Student: A tyrosine on a helix stands out in this site on the phage tail protein from Aeromonas caviae, our target.

The target sequence is: MNTLALYFSATTGGFYDHRIHQTIPDDAKLLSDDEYHKKLSELSIGSMNNAYTGEIEYLLINAIAEADHQIFIIKPAVDGGYAKPDHIKMLADWQRYRYELVLMQESPGWPESPQWPQQPEAII

The starting binder, a nanobody, is: QVQLQESGGGLVQAGGSLRLSCAASGSISSRSVMGWYRQAPGKQREFVAISGTAPTYYAGSVKGRFTISRDNAKNTVYLQMNSLEPEDTAVYYCNVRQGYTQYWGQGTQVTVSA

Predicted structure:
Amino acid sequence: MNTLALYFSATTGGFYDHRIHQTIPDDAKLLSDDEYHKKLSELSIGSMNNAYTGEIEYLLINAIAEADHQIFIIKPAVDGGYAKPDHIKMLADWQRYRYELVLMQESPGWPESPQWPQQPEAII
Amino acid sequence: QVQLQESGGGLVQAGGSLRLSCAASGSISSRSVMGWYRQAPGKQREFVAISGTAPTYYAGSVKGRFTISRDNAKNTVYLQMNSLEPEDTAVYYCNVRQGYTQYWGQGTQVTVSA
């Protein structure tokens, strides 16, 4: 089956997949697998470690780290063409969840009244 | 439902050490966020330490002296408190976050004498 092709939009900060997302921002650029992993590592626990300024920011960074962990587990199987059909949707759900988390810091309710997105089902 | 039970509090002289434990009952995810908070007499509850998938974060007043750890097999989180000061005197509370639900323990008293 087709290799997973991910687009990244700098405007939205999100990853997109044509097989799942109905619309993709006009500025979104197709990422190679190397570029995708590099982009994820820039937002990994290690690169965000020194950005902690409070408990609520920890919770957000922690949620993003969990999403990165799930994506890290699922994406290779999807890219390799041997993932179960449910896992293609699961990957997309985690990528969208991560995107929604990134947007939380720009919301009017942040940080006093955060509106957390619903966490997807974890593969493990 | 998750229920939390703290233990290990007590009286200790300044410079001493204590190890707090918080055992969780019920099913908790290994990805849950576990933490410690404290409340001194007449003060608001304050953050001490928090641990999850992201690297552990400590309040500035305890960094370098306190270490949080967890044993997922035992559903238990620990707080190792070294170089204790009288200002560390408080009731210490365990907190578990699972999704958007928070669970709190009843607290354990830590008293540090001069």

How do they meet?

Tutor: All structures and outcomes here are model predictions, untested by experiment. Numbering runs sequentially along each chain, with no antibody scheme. That tyrosine is target Tyr58, and the binder's CDR2 loop gathers around it. Binder Arg31 and Arg97 form salt bridges with target Glu66 and Glu55 respectively, while CDR3 reaches target Trp116. This is our first working design.

Student: What is the net effect of proline in place of binder Arg31, with valine in place of Ile50?

Tutor: A predicted net loss in binding. Arg31 in CDR1 pairs with target Glu66, and Ile50 in CDR2 rests against target Tyr58. Removing the charge or trimming the hydrophobic contact could be responsible, but the variant has no reliable pose to inspect.

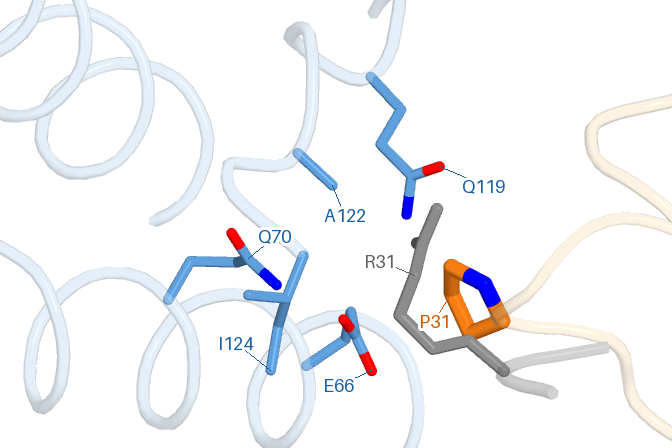
Proline (orange) in place of binder Arg31 (gray), laid onto the earlier pose, with target residues including Glu66 and Gln70 in blue. Each close-up shows one of several predicted models, with close polar atoms joined by dashes; the description keeps to bonds found in a majority of the models.

Student: Does proline in place of Ala54, with histidine in place of Tyr100, reduce the binder's hold?

Tutor: Yes, the predicted hold is reduced, and the binder's placement becomes uncertain. Ala54 in CDR2 hydrogen-bonds through its backbone to target Tyr58 and Asn62, an arrangement proline might distort. In CDR3, histidine would offer target Trp116 a smaller ring than Tyr100 does.

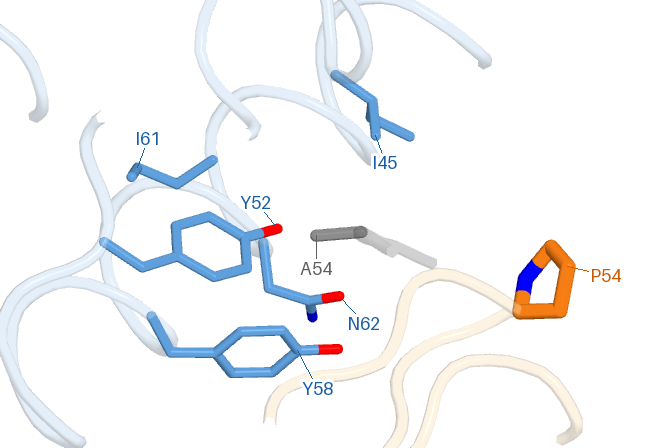
Proline in place of binder Ala54, laid onto the earlier pose beside target Tyr58, Ile61 and Asn62.

Student: Predict target engagement with valine in place of binder Thr53 and histidine in place of Ala54.

Tutor: Probably weaker engagement, with no dependable pose. Valine lacks the hydroxyl that binder Thr53 offers target Glu66, and histidine may crowd the spot where alanine meets target Tyr58, Ile61 and Asn62.

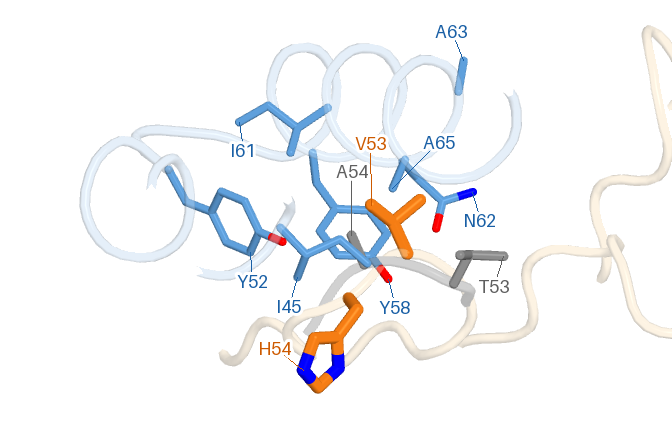
Valine and histidine in place of binder Thr53 and Ala54, overlaid near target Tyr58, Asn62 and Ala65.

Student: How does serine in place of Ala54, alone, stack up against the working design?

Tutor: Behind it in predicted binding. Serine adds only a hydroxyl, yet no convincing pose emerges. Alanine's neighbours include target Tyr58 and Ile61, so this spot plausibly prefers a nonpolar side chain.

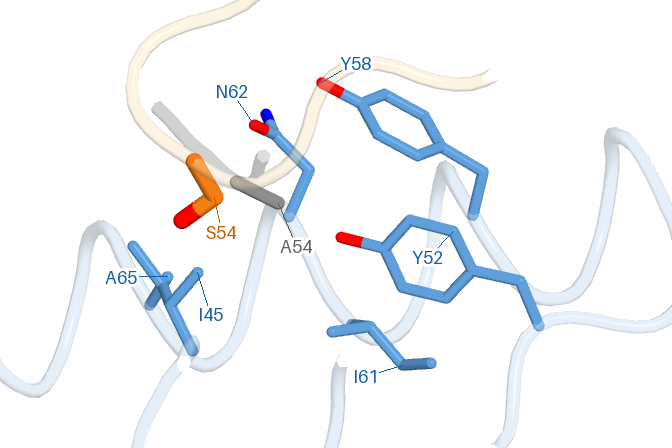
Serine in place of binder Ala54, overlaid near target Tyr58, Ile61 and Asn62.

Student: What happens with glutamine in place of Pro55 and isoleucine in place of Tyr100?

Tutor: Predicted binding decreases. Pro55 in CDR2 only grazes target Ile45 and Tyr58, whereas Tyr100 lies against target Trp116 and hydrogen-bonds to the backbone of Pro117. Isoleucine has neither ring nor hydroxyl, a possible cause, though the new contacts are uncertain.

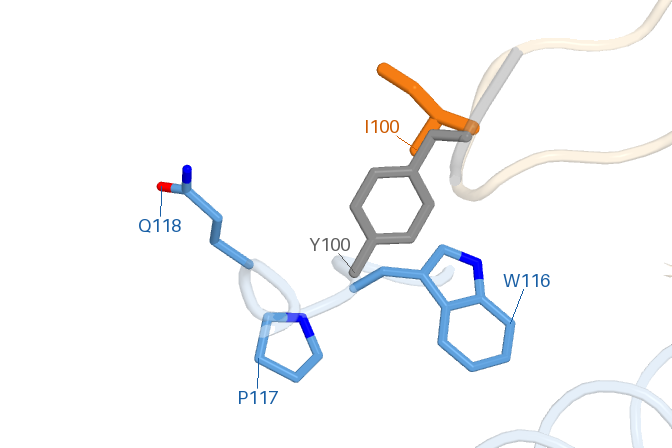
Isoleucine in place of binder Tyr100, overlaid near target Trp116 and Pro117.

Student: With tyrosine in place of Ile50 and methionine in place of Pro55, is the binder less sticky?

Tutor: Yes, it is predicted to be less sticky. Tyrosine may be too bulky where Ile50 meets target Tyr58, and losing proline may loosen the loop. No trustworthy pose settles the matter.

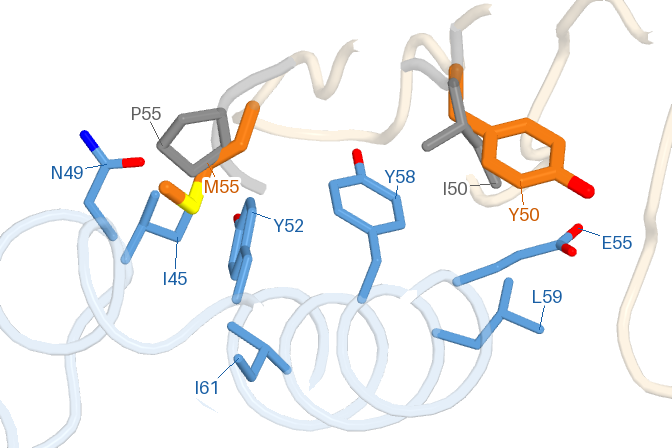
Tyrosine and methionine in place of binder Ile50 and Pro55, overlaid near target Ile45, Tyr58 and Leu59.

Student: What is the net effect of glutamate in place of Ser51 and phenylalanine in place of Pro55?

Tutor: A net loss in computed binding. Both original CDR2 residues merely brush target Tyr58, and the variant cannot be placed reliably, so the contacts do not explain this result.

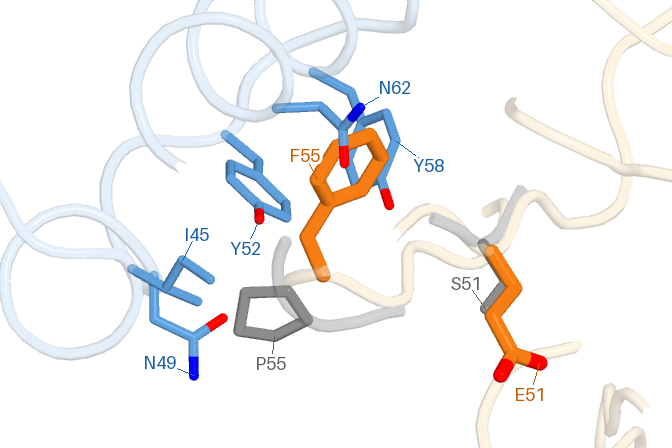
Glutamate and phenylalanine in place of binder Ser51 and Pro55, overlaid near target Tyr52 and Tyr58.

Student: Does asparagine in place of Ala54, with valine in place of Pro55, reduce the hold?

Tutor: Yes, the modelled hold is reduced, so the starting binder remains the working design. The pose is unresolved, but asparagine, like serine, would bring a polar group toward target Ile61. The valine may also contribute.

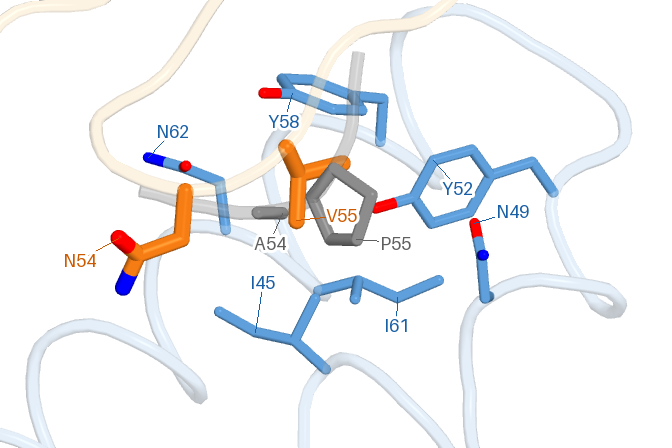
Asparagine and valine in place of binder Ala54 and Pro55, overlaid near target Tyr58, Ile61 and Asn62.

Student: Predict the consequence of tryptophan in place of Tyr100.

Tutor: Probably far stronger engagement, and this becomes the working design. Tryptophan keeps the contacts with target Trp116 and the Pro117 backbone, adds packing against target Leu59 and Ala63, and hydrogen-bonds to target Tyr97. Its larger ring system seems to bridge helix and loop while still offering a hydrogen-bond donor. That apparently outweighs binder Ala54 losing touch with target Ile61.

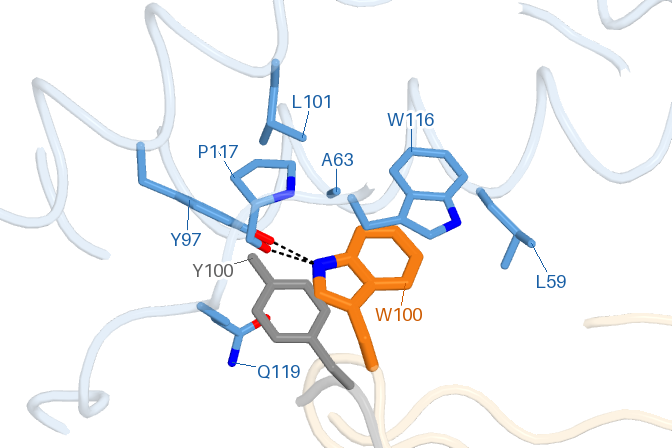
Tryptophan in place of binder Tyr100, among target Leu59, Ala63, Tyr97, Trp116 and Pro117.

Student: How does arginine in place of Pro55 stack up against that design?

Tutor: Behind it, by prediction. Position 55 trades a backbone hydrogen bond with target Tyr52 for one with target Tyr58. The binder shifts, and its Thr53 and Ala54 lose backbone bonds to target Asn62 and Tyr58 respectively, which probably costs more than arginine returns.

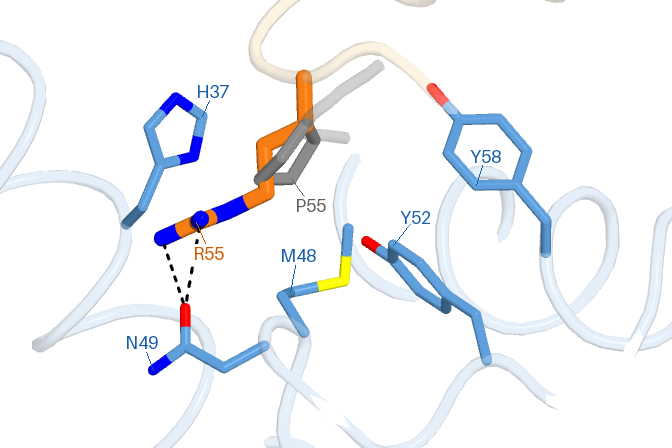
Arginine in place of binder Pro55, near target His37, Tyr52 and Tyr58.

Student: What happens with isoleucine in place of binder Thr53 and valine in place of Ala54?

Tutor: Predicted binding increases, and both are carried forward. Ile53 gives up hydrogen bonds to target Glu66 and His37 but gains packing against His37 and Leu40. Val54 keeps alanine's backbone bonds and restores contact with target Ile61. Added nonpolar surface appears to suit these helices, though neither substitution can be credited alone.

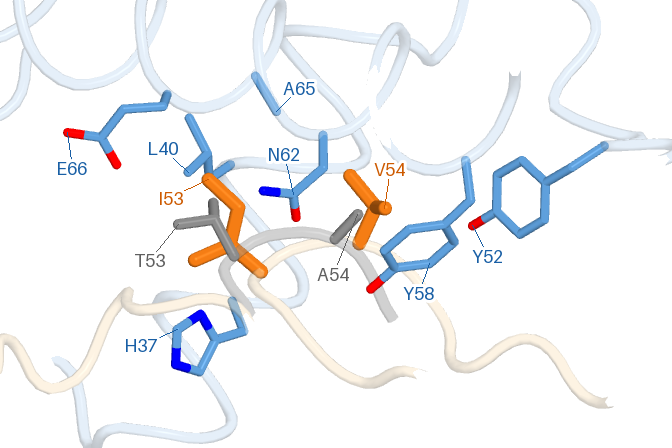
Isoleucine and valine in place of binder Thr53 and Ala54, near target His37, Leu40, Tyr58 and Asn62.

Student: With phenylalanine in place of Ile28 and lysine in place of Tyr57, is the binder less sticky?

Tutor: Yes, less sticky in the model. Ile28 in CDR1 hardly reaches the target, and phenylalanine finds no lasting contact. In CDR2, Lys57 still touches target Gly54 and Tyr58, but loses tyrosine's packing against target Tyr52 and its bonds to the backbone of target Thr53 and Gly54. The pose shifts too. A flexible chain may replace that flat ring poorly.

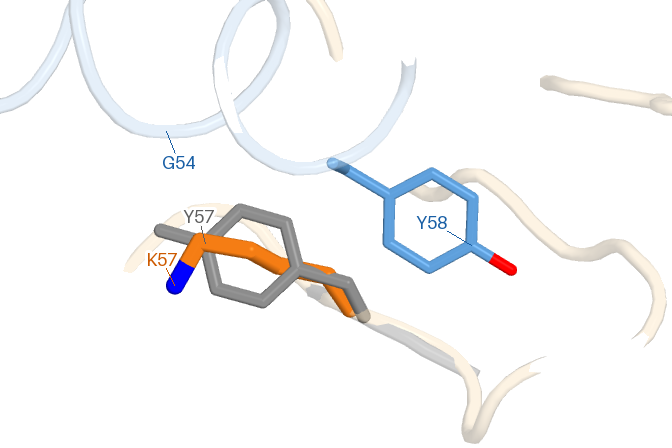
Lysine in place of binder Tyr57, beside target Gly54 and Tyr58.

Student: What is the net effect of arginine in place of Pro55 together with proline in place of Thr56?

Tutor: A predicted net gain, and both join the working design. The binder repositions, giving up some contacts, including those of its residues 55 and 57 with target Tyr52. Arg55 now bonds to the backbone of target Ala5 and Leu31 and lies against Ala5 and Tyr36. Both Arg55 and Ile53 pair backbone to backbone with target Leu4.

Pro56 touches the target only lightly, so it may act by shaping CDR2. Since arginine lost ground earlier, its value seems to depend on Pro56, on Ile53 and Val54, or on their combination.

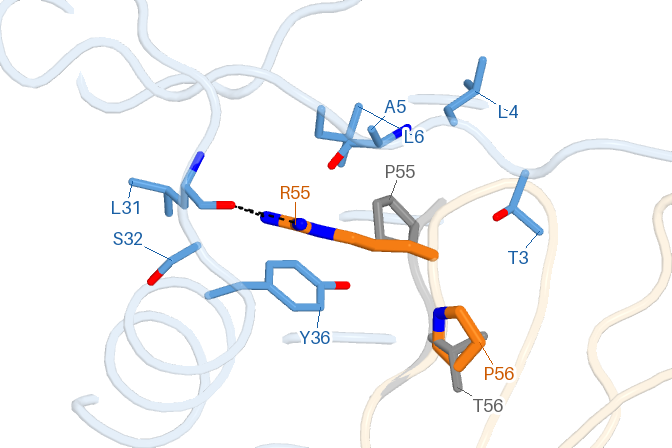
Arginine and proline in place of binder Pro55 and Thr56, near target Leu4, Ala5, Leu31 and Tyr36.

Student: Does tyrosine in place of Arg31 reduce the hold?

Tutor: Yes, the expected hold is reduced. Tyrosine preserves arginine's contacts with target His69 and Ile124 but cannot form the salt bridge to Glu66. The binder also moves, and its Ile53 and Val54 lose target Leu4. The charge pair may therefore help position the neighbouring loop.

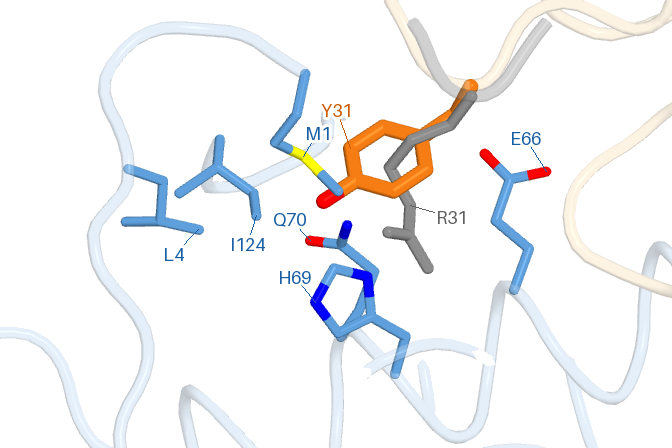
Tyrosine in place of binder Arg31, near target Glu66, His69 and Ile124.

Student: Predict engagement with serine in place of Gly52 and glutamine in place of Arg55.

Tutor: Probably far weaker engagement. Ser52 in CDR2 adds hydrogen bonds to target Tyr58 and Asn62, but the pose changes, and Gln55 has just a backbone bond to target Tyr58. Arginine's network with target Leu4, Ala5, Leu31 and Tyr36 disappears. The new bonds apparently cannot compensate, although either substitution could drive the movement.

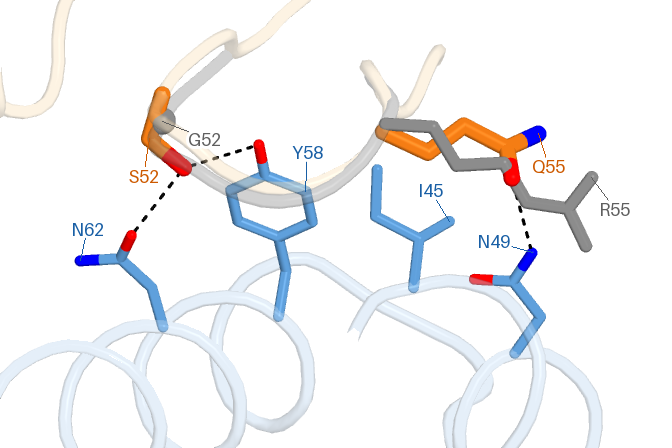
Serine and glutamine in place of binder Gly52 and Arg55, near target Tyr58 and Asn62.

Student: How does proline in place of Val54, with glutamate in place of Trp100, stack up?

Tutor: Far behind the working design in predicted binding, with no credible pose. Proline removes the backbone NH at a position bonded to target Tyr58 and Asn62. Glutamate would put a charge where tryptophan nestles among target Leu59, Ala63 and Trp116. Either could be costly.

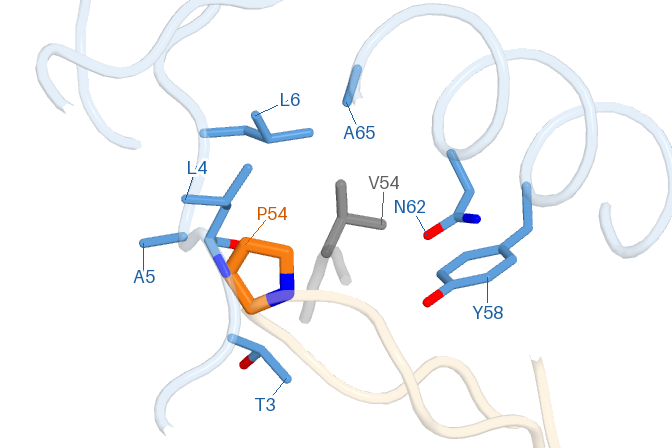
Proline in place of binder Val54, overlaid near target Leu4, Leu6, Tyr58 and Asn62.

Student: Which design comes out best overall?

Tutor: The one carrying Ile53, Val54, Arg55, Pro56 and Trp100. Its predicted binding is far better than at the start, and its interface is modelled with confidence.

Its sequence is: QVQLQESGGGLVQAGGSLRLSCAASGSISSRSVMGWYRQAPGKQREFVAISGIVRPYYAGSVKGRFTISRDNAKNTVYLQMNSLEPEDTAVYYCNVRQGWTQYWGQGTQVTVSA

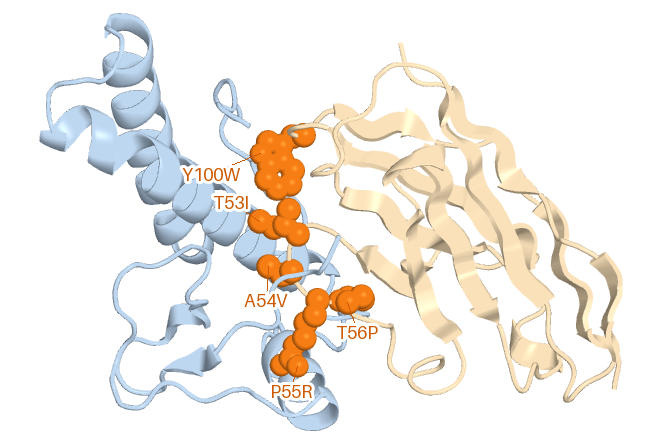
The whole final complex, with the target pale blue, the binder pale orange and side chains that differ from the start as orange spheres.

Student: So what does this target want from a binder?

Tutor: The predictions most clearly favor tryptophan at binder position 100, a large aromatic hydrogen-bond donor among target Leu59, Ala63, Tyr97 and Trp116. In CDR2 they favor branched nonpolar residues at 53 and 54, with backbones free to bond to target Leu4, Tyr58 and Asn62. Alongside those, they favor arginine at 55 paired with proline at 56, and keeping Ile50, Gly52 and Tyr57.

Around this core, positive side chains meet the target's acids: binder Arg31 with Glu66, binder Arg97 with Glu55, and framework Lys63 with Asp33 and Asp34. Of these, only Arg31 is probed by a substitution.

The predictions disfavor losing that charge or putting a polar residue at 54. Less certainly, because these come in pairs, they also disfavor proline at 54 and smaller or charged side chains at 100.